The target is a bacterial protein annotated as RNA signal recognition particle 4.5S RNA.

Target sequence: MPKYVDGFVLPVPKKNLAAYFKMAKAASKVWRDHGALEYRECVGEDMKVKFGTPFPKQMNCKPSETVVFSWIVYKSRAHRDQVNAKVMKDPRIAEMCDEKNMPFDAKRMLYGGFSVAVEI

Starting antibody Fv, numbered sequentially along each chain: VH: EVQLVQSGAEVKKPGESLKISCKGSGYWGFAGLVGWVRQMPGKGLEWMGIIYLLDDDTRYSPSFQGQVTISADKSITTAYLQWSSLKASDTAMYYCARSNPFISPNVLFLWGQGTLVTVSS VL: DIVMTQTPLSSPVTLGQPASISCRSSQSLEDDYGKNWLSWLQQRPGQPPRLLIYEAYYRASGVPDRFSGSGAGTDFTLKISRVEAEDVGVYYCMQTDEPPWTFGGGTKVEIK

Predicted starting complex, target first:
């Protein structure tokens, strides 16, 4: 069965990056405790590209914002659904996800599930 | 354990107002939706409407449009169903249910225990 | 509105024997990605509904593997491979392809 990936792309205000990664580190523990294989949070670094559309342009980032690219890897689609069911019920997620104190605007987040088609 | 906990049973008279609640725990964030479902005594399930928690976008079944109001207060992790003027025909069990957008959109994964509303003279 | 038709209305079954419930929709529930937006719910006597199957095929967390979903488009089936006493209740199909979301009329499973 192919591995499965949840992918995220979001603008984050640069002033909020420390708060964002503190939250992300705490969230990574919750996903790992419930069996996620990998959890990555990456900050944009080489964004002025000449081939294709740059992430900041596509995300309509302000100069004060950066792009974060994140993913979570699972054993299969079924495993991903089982993990995310448990994560939804975990009170640690509710403790971190206060709308008034979110370091990013969730309405601007891109999210989706992907089946791994090629890996080495 | 995470559950949806609904407010207790209500006994009301026609014409009275009522607001019932559905309180969640765990991931009760800005994503996903809460739905409300009616079950009249001895009958099947009827979808009343949903609220999308991110932007409070609310969608009603045509049968319930204008009859009830669905709302949420994310600061206390609570969704509401309310009537401004109850009718005897509103006597039913009312369930809330919650999606998990990180599994599948528009699927009601988690259900509350139900709130029995009785409206009689 | 999408009309959901369930058969049978009542399914008396001997313990340990299979049960099969049919759900037919008035239009296809299949989207452009090939996903079928059909759920199966169980309601035990005196209890709230419980999700069994979503997207026609996937078992929800904690649902035993004796429950399986099949079908596509307009015709769907829920199977219980070996009925147990705890499986008594009313089963509903539900579509979430197009608002208003709609349920089937229910199928009562009972032990004879």
């Amino acid at each position: 069965m192919p591995k499965y990936v949840d992918g995220f792309v979001l603008p984050v205000p640069k002033k909020n990056l420390a708060a964002y990664f503190k939250m992300a580190k705490a969230a990574s523990k919750v996903w790992r405790d419930h069996g996620a294989l990998e959890y990555r949070e990456c900050v944009g670094e080489d964004m002025k590209v000449k081939f294709g559309t740059p992430f900041p342009k596509q995300m309509n980032c302000k100069p004060s914002e950066t792009v974060v690219f994140s993913w979570i890897v699972y054993k299969s689609r079924a495993h991903r659904d089982q993990v995310n069911a448990k994560v939804m019920k975990d009170p640690r997620i509710a403790e971190m996800c206060d709308e008034k104190n979110m370091p990013f605007d969730a309405k601007r987040m891109l999210y989706g599930g992907f089946s791994v088609a090629v890996e080495i | 354990e995470v559950q949806l906990v609904q407010s207790g049973a209500e006994v009301k008279k026609p014409g009275e107002s009522l607001k019932i609640s559905c309180k969640g725990s765990g991931y009760w964030g800005f994503a996903g939706l809460v739905g409300w479902v009616r079950q009249m005594p001895g009958k099947g399930l009827e979808w009343m409407g949903i609220i999308y928690l991110l932007d409070d976008d609310t969608r009603y079944s045509p049968s319930f449009q204008g009859q009830v109001t669905i709302s949420a207060d994310k600061s206390i992790t609570t969704a509401y169903l309310q009537w401004s003027s109850l009718k005897a025909s509103d006597t039913a069990m009312y369930y809330c249910a919650r999606s998990n957008p990180f599994i599948s959109p528009n699927v009601l994964f988690l259900w509350g225990q139900g709130t029995l509303v009785t409206v009689s003279s | 509105d999408i009309v959901m038709t369930q058969t049978p209305l009542s399914s008396p079954v001997t313990l340990g024997q299979p049960a099969s419930i049919s759900c037919r929709s008035s239009q296809s529930l299949e989207d452009d990605y090939g996903k079928n937006w059909l759920s199966w719910l169980q309601q035990r006597p005196g209890q709230p509904p419980r999700l069994l199957i979503y997207e026609a095929y996937y078992r929800a967390s904690g649902v035993p593997d004796r429950f399986s979903g099949s079908g596509a488009g307009t015709d769907f089936t829920l199977k219980i491979s070996r009925v147990e006493a705890e499986d008594v209740g009313v089963y509903y199909c539900m579509q979430t392809d197009e608002p208003p979301w709609t349920f089937g009329g229910g199928t009562k499973v009972e032990i004879k």

All structures and outcomes described here are computed predictions, and none comes from an experiment.

## Mutant 1

Heavy-chain P101S with light-chain K35N greatly reduces predicted binding. In the parent, initially the starting design, heavy-chain Pro101 grazes target Tyr111, and light-chain Lys35 lies near the similarly charged target Arg77. The mutant cannot be placed reliably on the target. Proline may hold CDR-H3 in shape, but the two effects cannot be separated here.

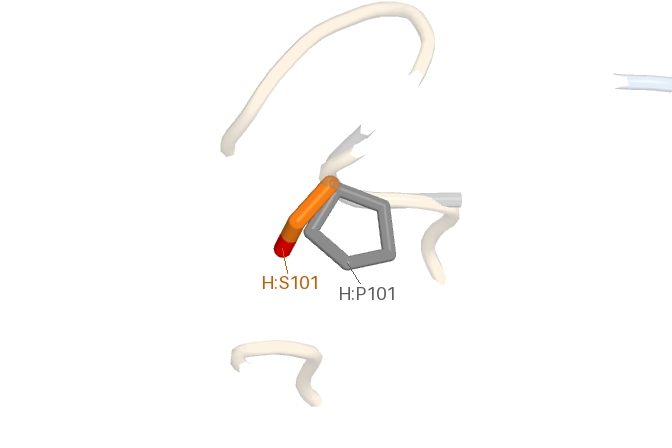
Heavy-chain P101S, old side chain gray and new orange, with no target residue (blue in close-ups) near enough to draw. Only one of the repeated predictions is pictured each time, with dashes for its possible hydrogen bonds; only those that persist from model to model count as bonds in the text.

## Mutant 2

With heavy-chain D55E/S99T and light-chain E55S, the modelled interaction gets much weaker. The parent's heavy-chain Asp55 and Ser99 only brush target Lys107 and Met88, respectively, whereas light-chain Glu55 in CDR-L2 forms a salt bridge with target Arg77. No dependable complex emerges, plausibly because serine cannot supply that charge.

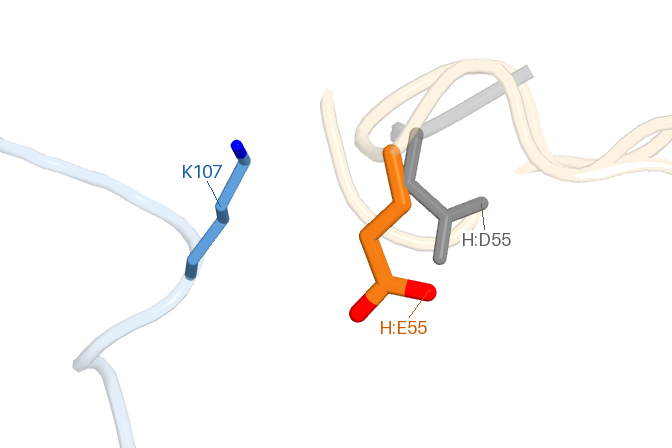
Heavy-chain D55E beside target Lys107.

## Mutant 3

Heavy-chain L54H/R98Y plus light-chain Y54R is predicted to be very harmful. In the parent, heavy-chain Leu54 rests against target Ala106 and Lys107, heavy-chain Arg98 skims target Met88, and the light-chain framework residue Tyr54 hydrogen-bonds to target Asp81. The mutant's binding geometry is uncertain. Arginine could in principle pair with aspartate, but nothing suggests that it does here.

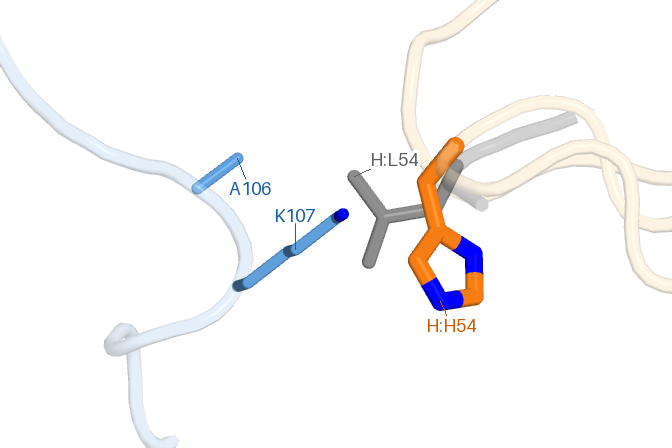
Heavy-chain L54H overlaid on the parent's pose, with target Ala106 and Lys107.

## Mutant 4

After heavy-chain F30D/R98K/F102V, predicted affinity decreases sharply. The parent's heavy-chain Phe30 lies against target Met102 and Ala106. Heavy-chain Phe102 meets target Asn84 and Tyr111, while its backbone hydrogen-bonds to target Arg80 and Asn84. Removing both rings sacrifices much nonpolar surface, which may explain the lack of a credible complex, although R98K could contribute.

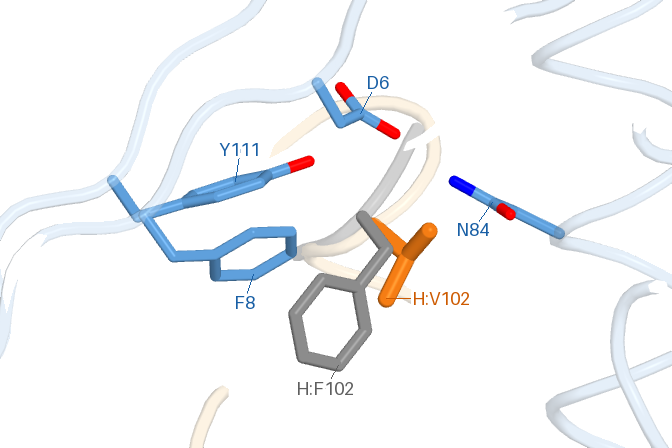
Heavy-chain F102V overlaid on the parent's pose, with target Asp6, Phe8, Asn84 and Tyr111.

## Mutant 5

The mutant carrying heavy-chain G29I and light-chain Y58R outperforms the parent in silico. Neither glycine nor isoleucine at heavy-chain position 29 keeps contact with the target. Light-chain Arg58 lies against target Arg77 as the tyrosine does, but brings two positive charges together. These contacts do not explain the gain. Both changes pass into the new parent.

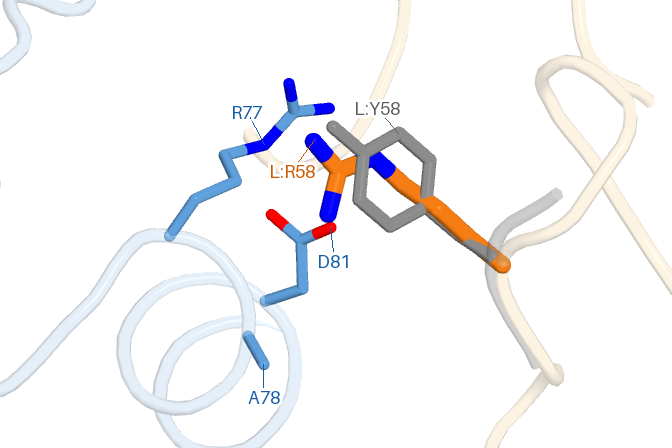
Light-chain Y58R beside target Arg77, Ala78 and Asp81.

## Mutant 6

Light-chain R58H/S61R makes the modelled interaction far weaker. Light-chain His58 only grazes target Arg77 and Asp81, giving up the arginine's packing. Light-chain Arg61 presses on target Ala85, which serine hardly reaches, and on target Lys86, but its charge sits near target Lys86 and Lys89. Elsewhere, heavy-chain Phe102 gains contact with target Phe8, and heavy-chain Trp28 loses target Cys97. Repulsion and lost packing are both plausible causes.

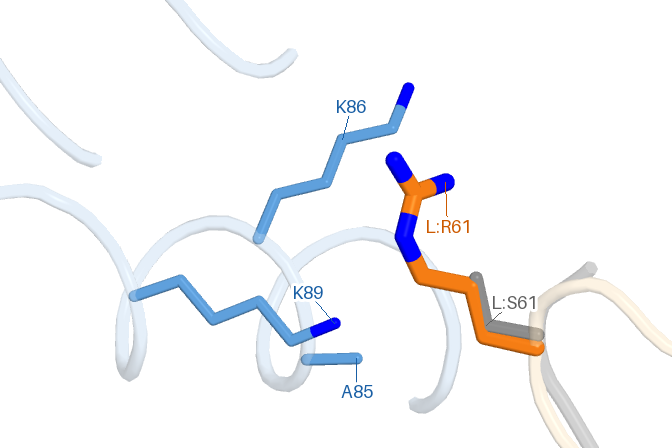
Light-chain S61R with target Ala85, Lys86 and Lys89.

## Mutant 7

When heavy-chain L54Y accompanies light-chain Y54K, predicted binding is severely reduced. The changes replace the leucine lying against target Ala106 and Lys107 and the tyrosine bonded to target Asp81, and no clear binding mode remains. The new ring may be too bulky, or flexible lysine may substitute poorly for a firmly positioned hydroxyl.

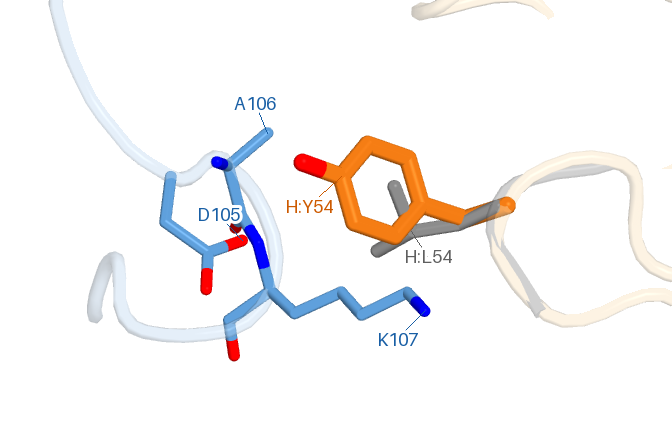
Heavy-chain L54Y overlaid on the parent's pose, with target Asp105, Ala106 and Lys107.

## Mutant 8

Heavy-chain D55Q with light-chain Y54K/E55W underperforms badly in silico. Heavy-chain Asp55 has only a glancing contact with target Lys107. The light-chain changes remove the partners of both target Asp81 and Arg77, the likelier reason that this mutant has no trustworthy placement.

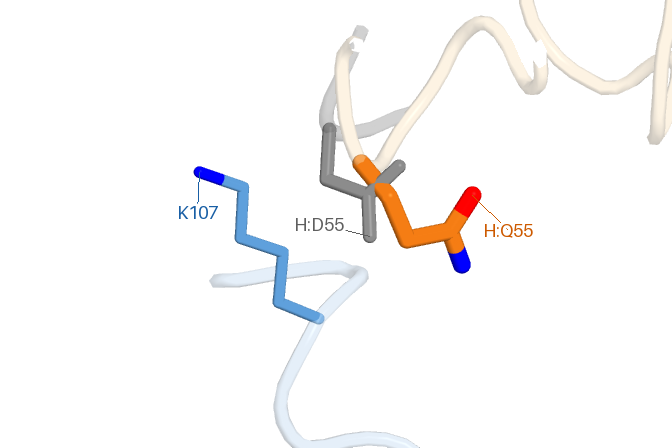
Heavy-chain D55Q overlaid on the parent's pose, with target Lys107.

## Mutant 9

With light-chain Y54A/E55Y, predicted affinity decreases steeply. Alanine cannot make the hydrogen bond to target Asp81, tyrosine cannot make the salt bridge to target Arg77, and the complex is left undefined. Since the heavy chain is untouched, altering this light-chain pair suffices for the loss, though each residue's share is unknown.

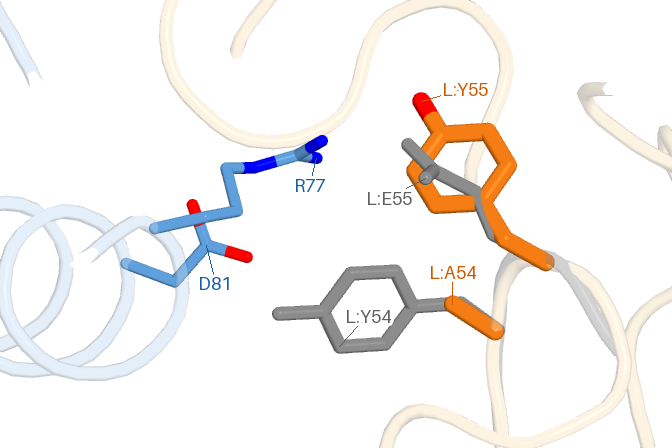
Light-chain Y54A/E55Y overlaid on the parent's pose, with target Arg77 and Asp81.

## Mutant 10

Heavy-chain V34G/N100M/I103V leaves predicted binding essentially unchanged. Heavy-chain position 34 has no lasting target contact in either form. Heavy-chain Met100 extends the asparagine's contact with target Met88 to target Ala85 and Lys89, and heavy-chain Lys74 gains a salt bridge to target Glu99. Heavy-chain Val103 keeps the isoleucine's backbone hydrogen bonds to target Arg77 and Arg80 and its packing against target Asp81, Asn84 and Ala85. The added contacts bring no net benefit, and the parent is retained.

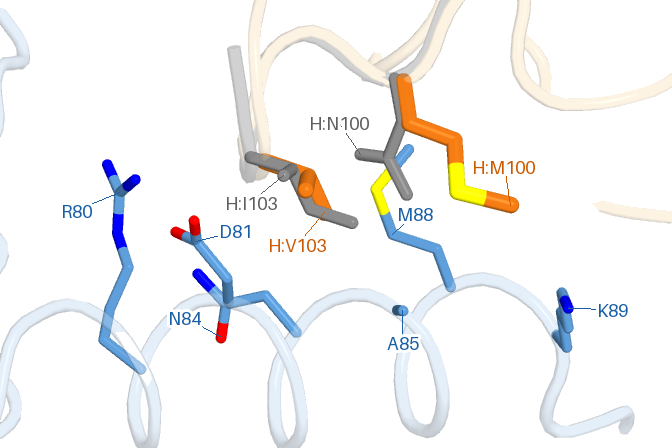
Heavy-chain N100M/I103V with target Arg80, Asp81, Asn84, Ala85, Met88 and Lys89.

## Mutant 11

Heavy-chain F30N/I103W is predicted to be highly harmful. In the parent, heavy-chain Phe30 touches target Glu99, and heavy-chain Ile103 fits against the target helix bearing Asp81 and Asn84. The mutant finds no convincing orientation. A site that accepts isoleucine and valine may be too tight for tryptophan, although the lost phenylalanine is also suspect.

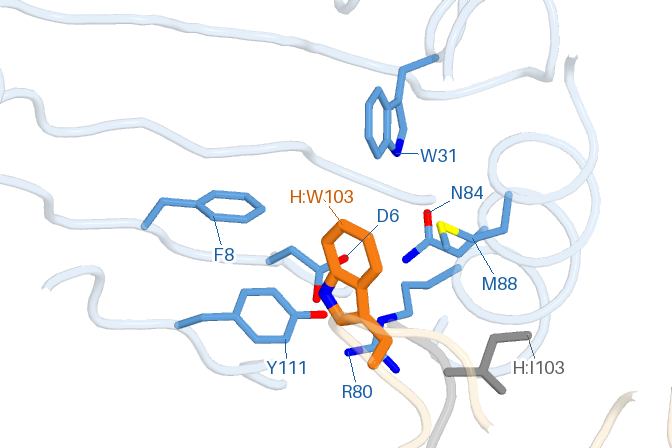
Heavy-chain I103W overlaid on the parent's pose, with target residues including Phe8, Trp31, Arg80, Asn84 and Tyr111.

## Mutant 12

Heavy-chain Y27F/W28F is predicted to be harmless, with no clear gain. Heavy-chain residue 27 shifts from target Met88 to Ile93, and residue 28 lets go of target Met88 and Cys97. Target Met88 also loses heavy-chain Phe102 but gains heavy-chain Arg98. This nonpolar patch seems to tolerate rearrangement. Neither change is kept.

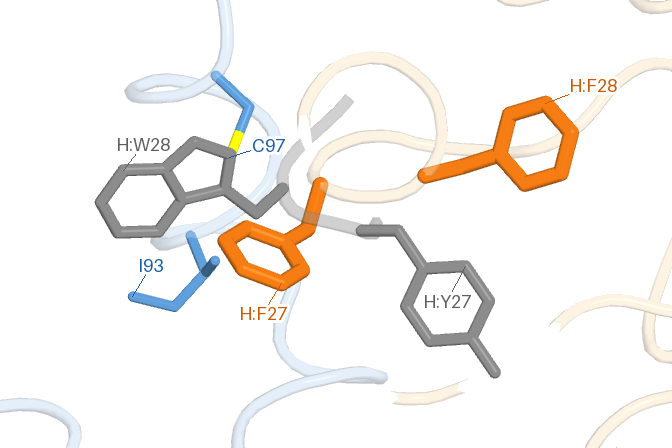
Heavy-chain Y27F/W28F, with the parent overlaid on the mutant's pose, beside target Ile93 and Cys97.

## Mutant 13

Combining heavy-chain I103V with light-chain K35N increases predicted affinity, and this mutant becomes the parent. Valine again preserves the isoleucine's contacts. Light-chain Asn35 makes no persistent contact, but the lysine's charge near target Arg77 is gone, so relief of repulsion is a reasonable inference. That would point to heavy-chain P101S as the problem in mutant 1, although the backgrounds differ.

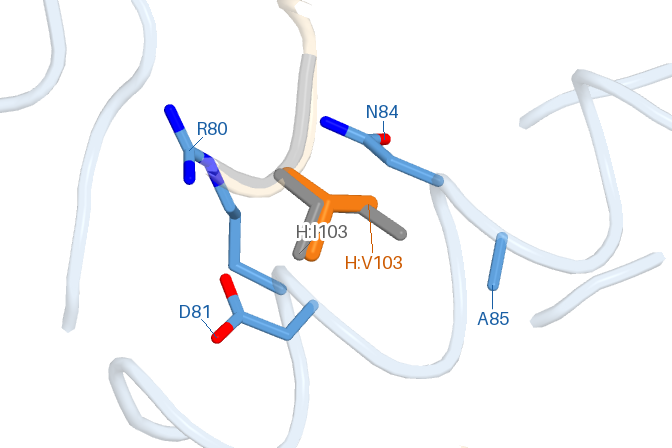
Heavy-chain I103V with target Arg80, Asp81, Asn84 and Ala85.

## Mutant 14

With heavy-chain A31M/N106Y and light-chain D97L, the modelled interaction gets stronger, and all three changes are carried forward. Heavy-chain Met31 just reaches target Ala106 and Met109, where alanine has no stable contact. The other two positions make no consistent contact before or after. So light a touch does not clearly explain the gain, and no single change can be credited.

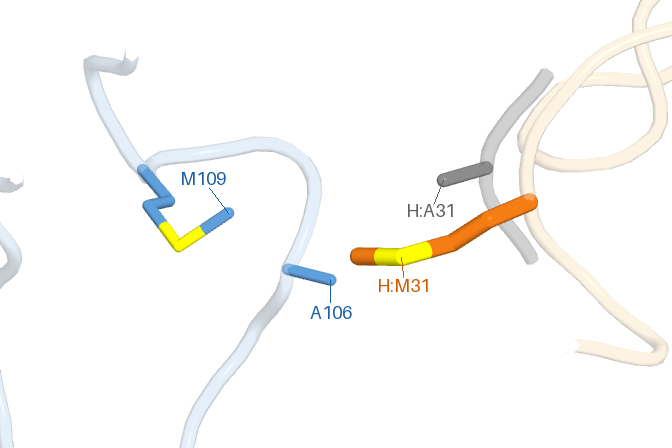
Heavy-chain A31M beside target Ala106 and Met109.

## Mutant 15

Heavy-chain P101L with light-chain R58W strongly reduces predicted binding. Both new residues add packing: heavy-chain Leu101 settles against target Tyr111, which proline only grazes, and light-chain Trp58 covers target Ala78 as well as Arg77. Heavy-chain Phe102 also gains target Phe8. However, heavy-chain Val103 loses its backbone hydrogen bond to target Arg77, and heavy-chain Trp28 leaves target Met88 and Ile93. The added bulk or the missing proline may unseat the loops.

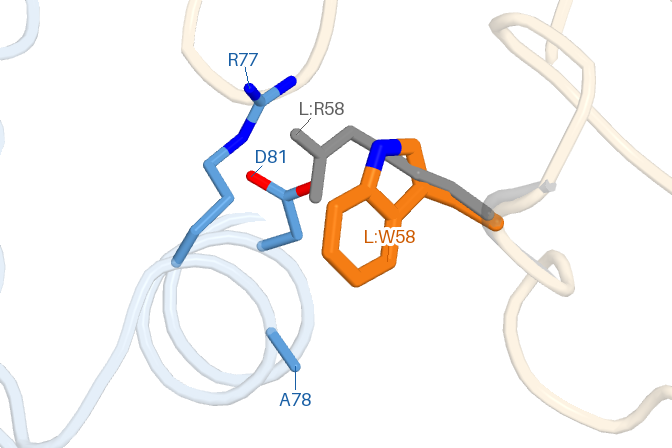
Light-chain R58W with target Arg77, Ala78 and Asp81.

## The resulting design

Mutant 14 is the best overall, with predicted binding greatly improved over the start. It carries heavy-chain G29I/A31M/I103V/N106Y and light-chain K35N/Y58R/D97L.

Final sequence: VH: EVQLVQSGAEVKKPGESLKISCKGSGYWIFMGLVGWVRQMPGKGLEWMGIIYLLDDDTRYSPSFQGQVTISADKSITTAYLQWSSLKASDTAMYYCARSNPFVSPYVLFLWGQGTLVTVSS VL: DIVMTQTPLSSPVTLGQPASISCRSSQSLEDDYGNNWLSWLQQRPGQPPRLLIYEAYRRASGVPDRFSGSGAGTDFTLKISRVEAEDVGVYYCMQTLEPPWTFGGGTKVEIK

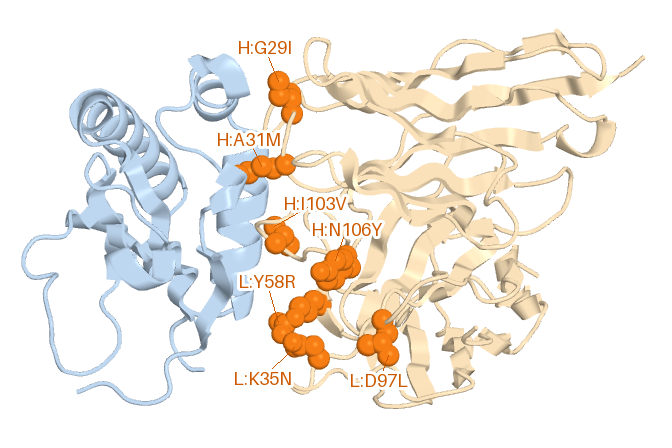
The final complex, target pale blue and binder pale orange, with side chains that differ from the start as orange spheres.

## What the target wants

The predictions favor a binder whose CDR-H3 backbone hydrogen-bonds to target Arg77, Arg80 and Asn84. The preferred heavy-chain residues are proline at 101, phenylalanine at 102 against target Tyr111, and a compact branched side chain, valine or isoleucine, at 103. Alongside them, light-chain Tyr54 offers a hydrogen bond to target Asp81, and light-chain Glu55 a negative charge to target Arg77.

Around this core, they favor heavy-chain aromatics at 27, 28 and 30 over target Met88, Ile93, Cys97 and Met102, with some latitude at the first two, and heavy-chain leucine at 54 against target Ala106 and Lys107. The best design has a neutral light-chain residue 35 but arginine at light-chain 58, so positive charge near target Arg77 must be judged site by site.

Because every mutant combines changes, these preferences remain inferences. The predictions argue against replacing the light-chain Tyr54 and Glu55 pair, stripping the rings from heavy-chain 30 and 102, exchanging heavy-chain Pro101, crowding heavy-chain 103, or adding positive charge beside target Lys86 and Lys89.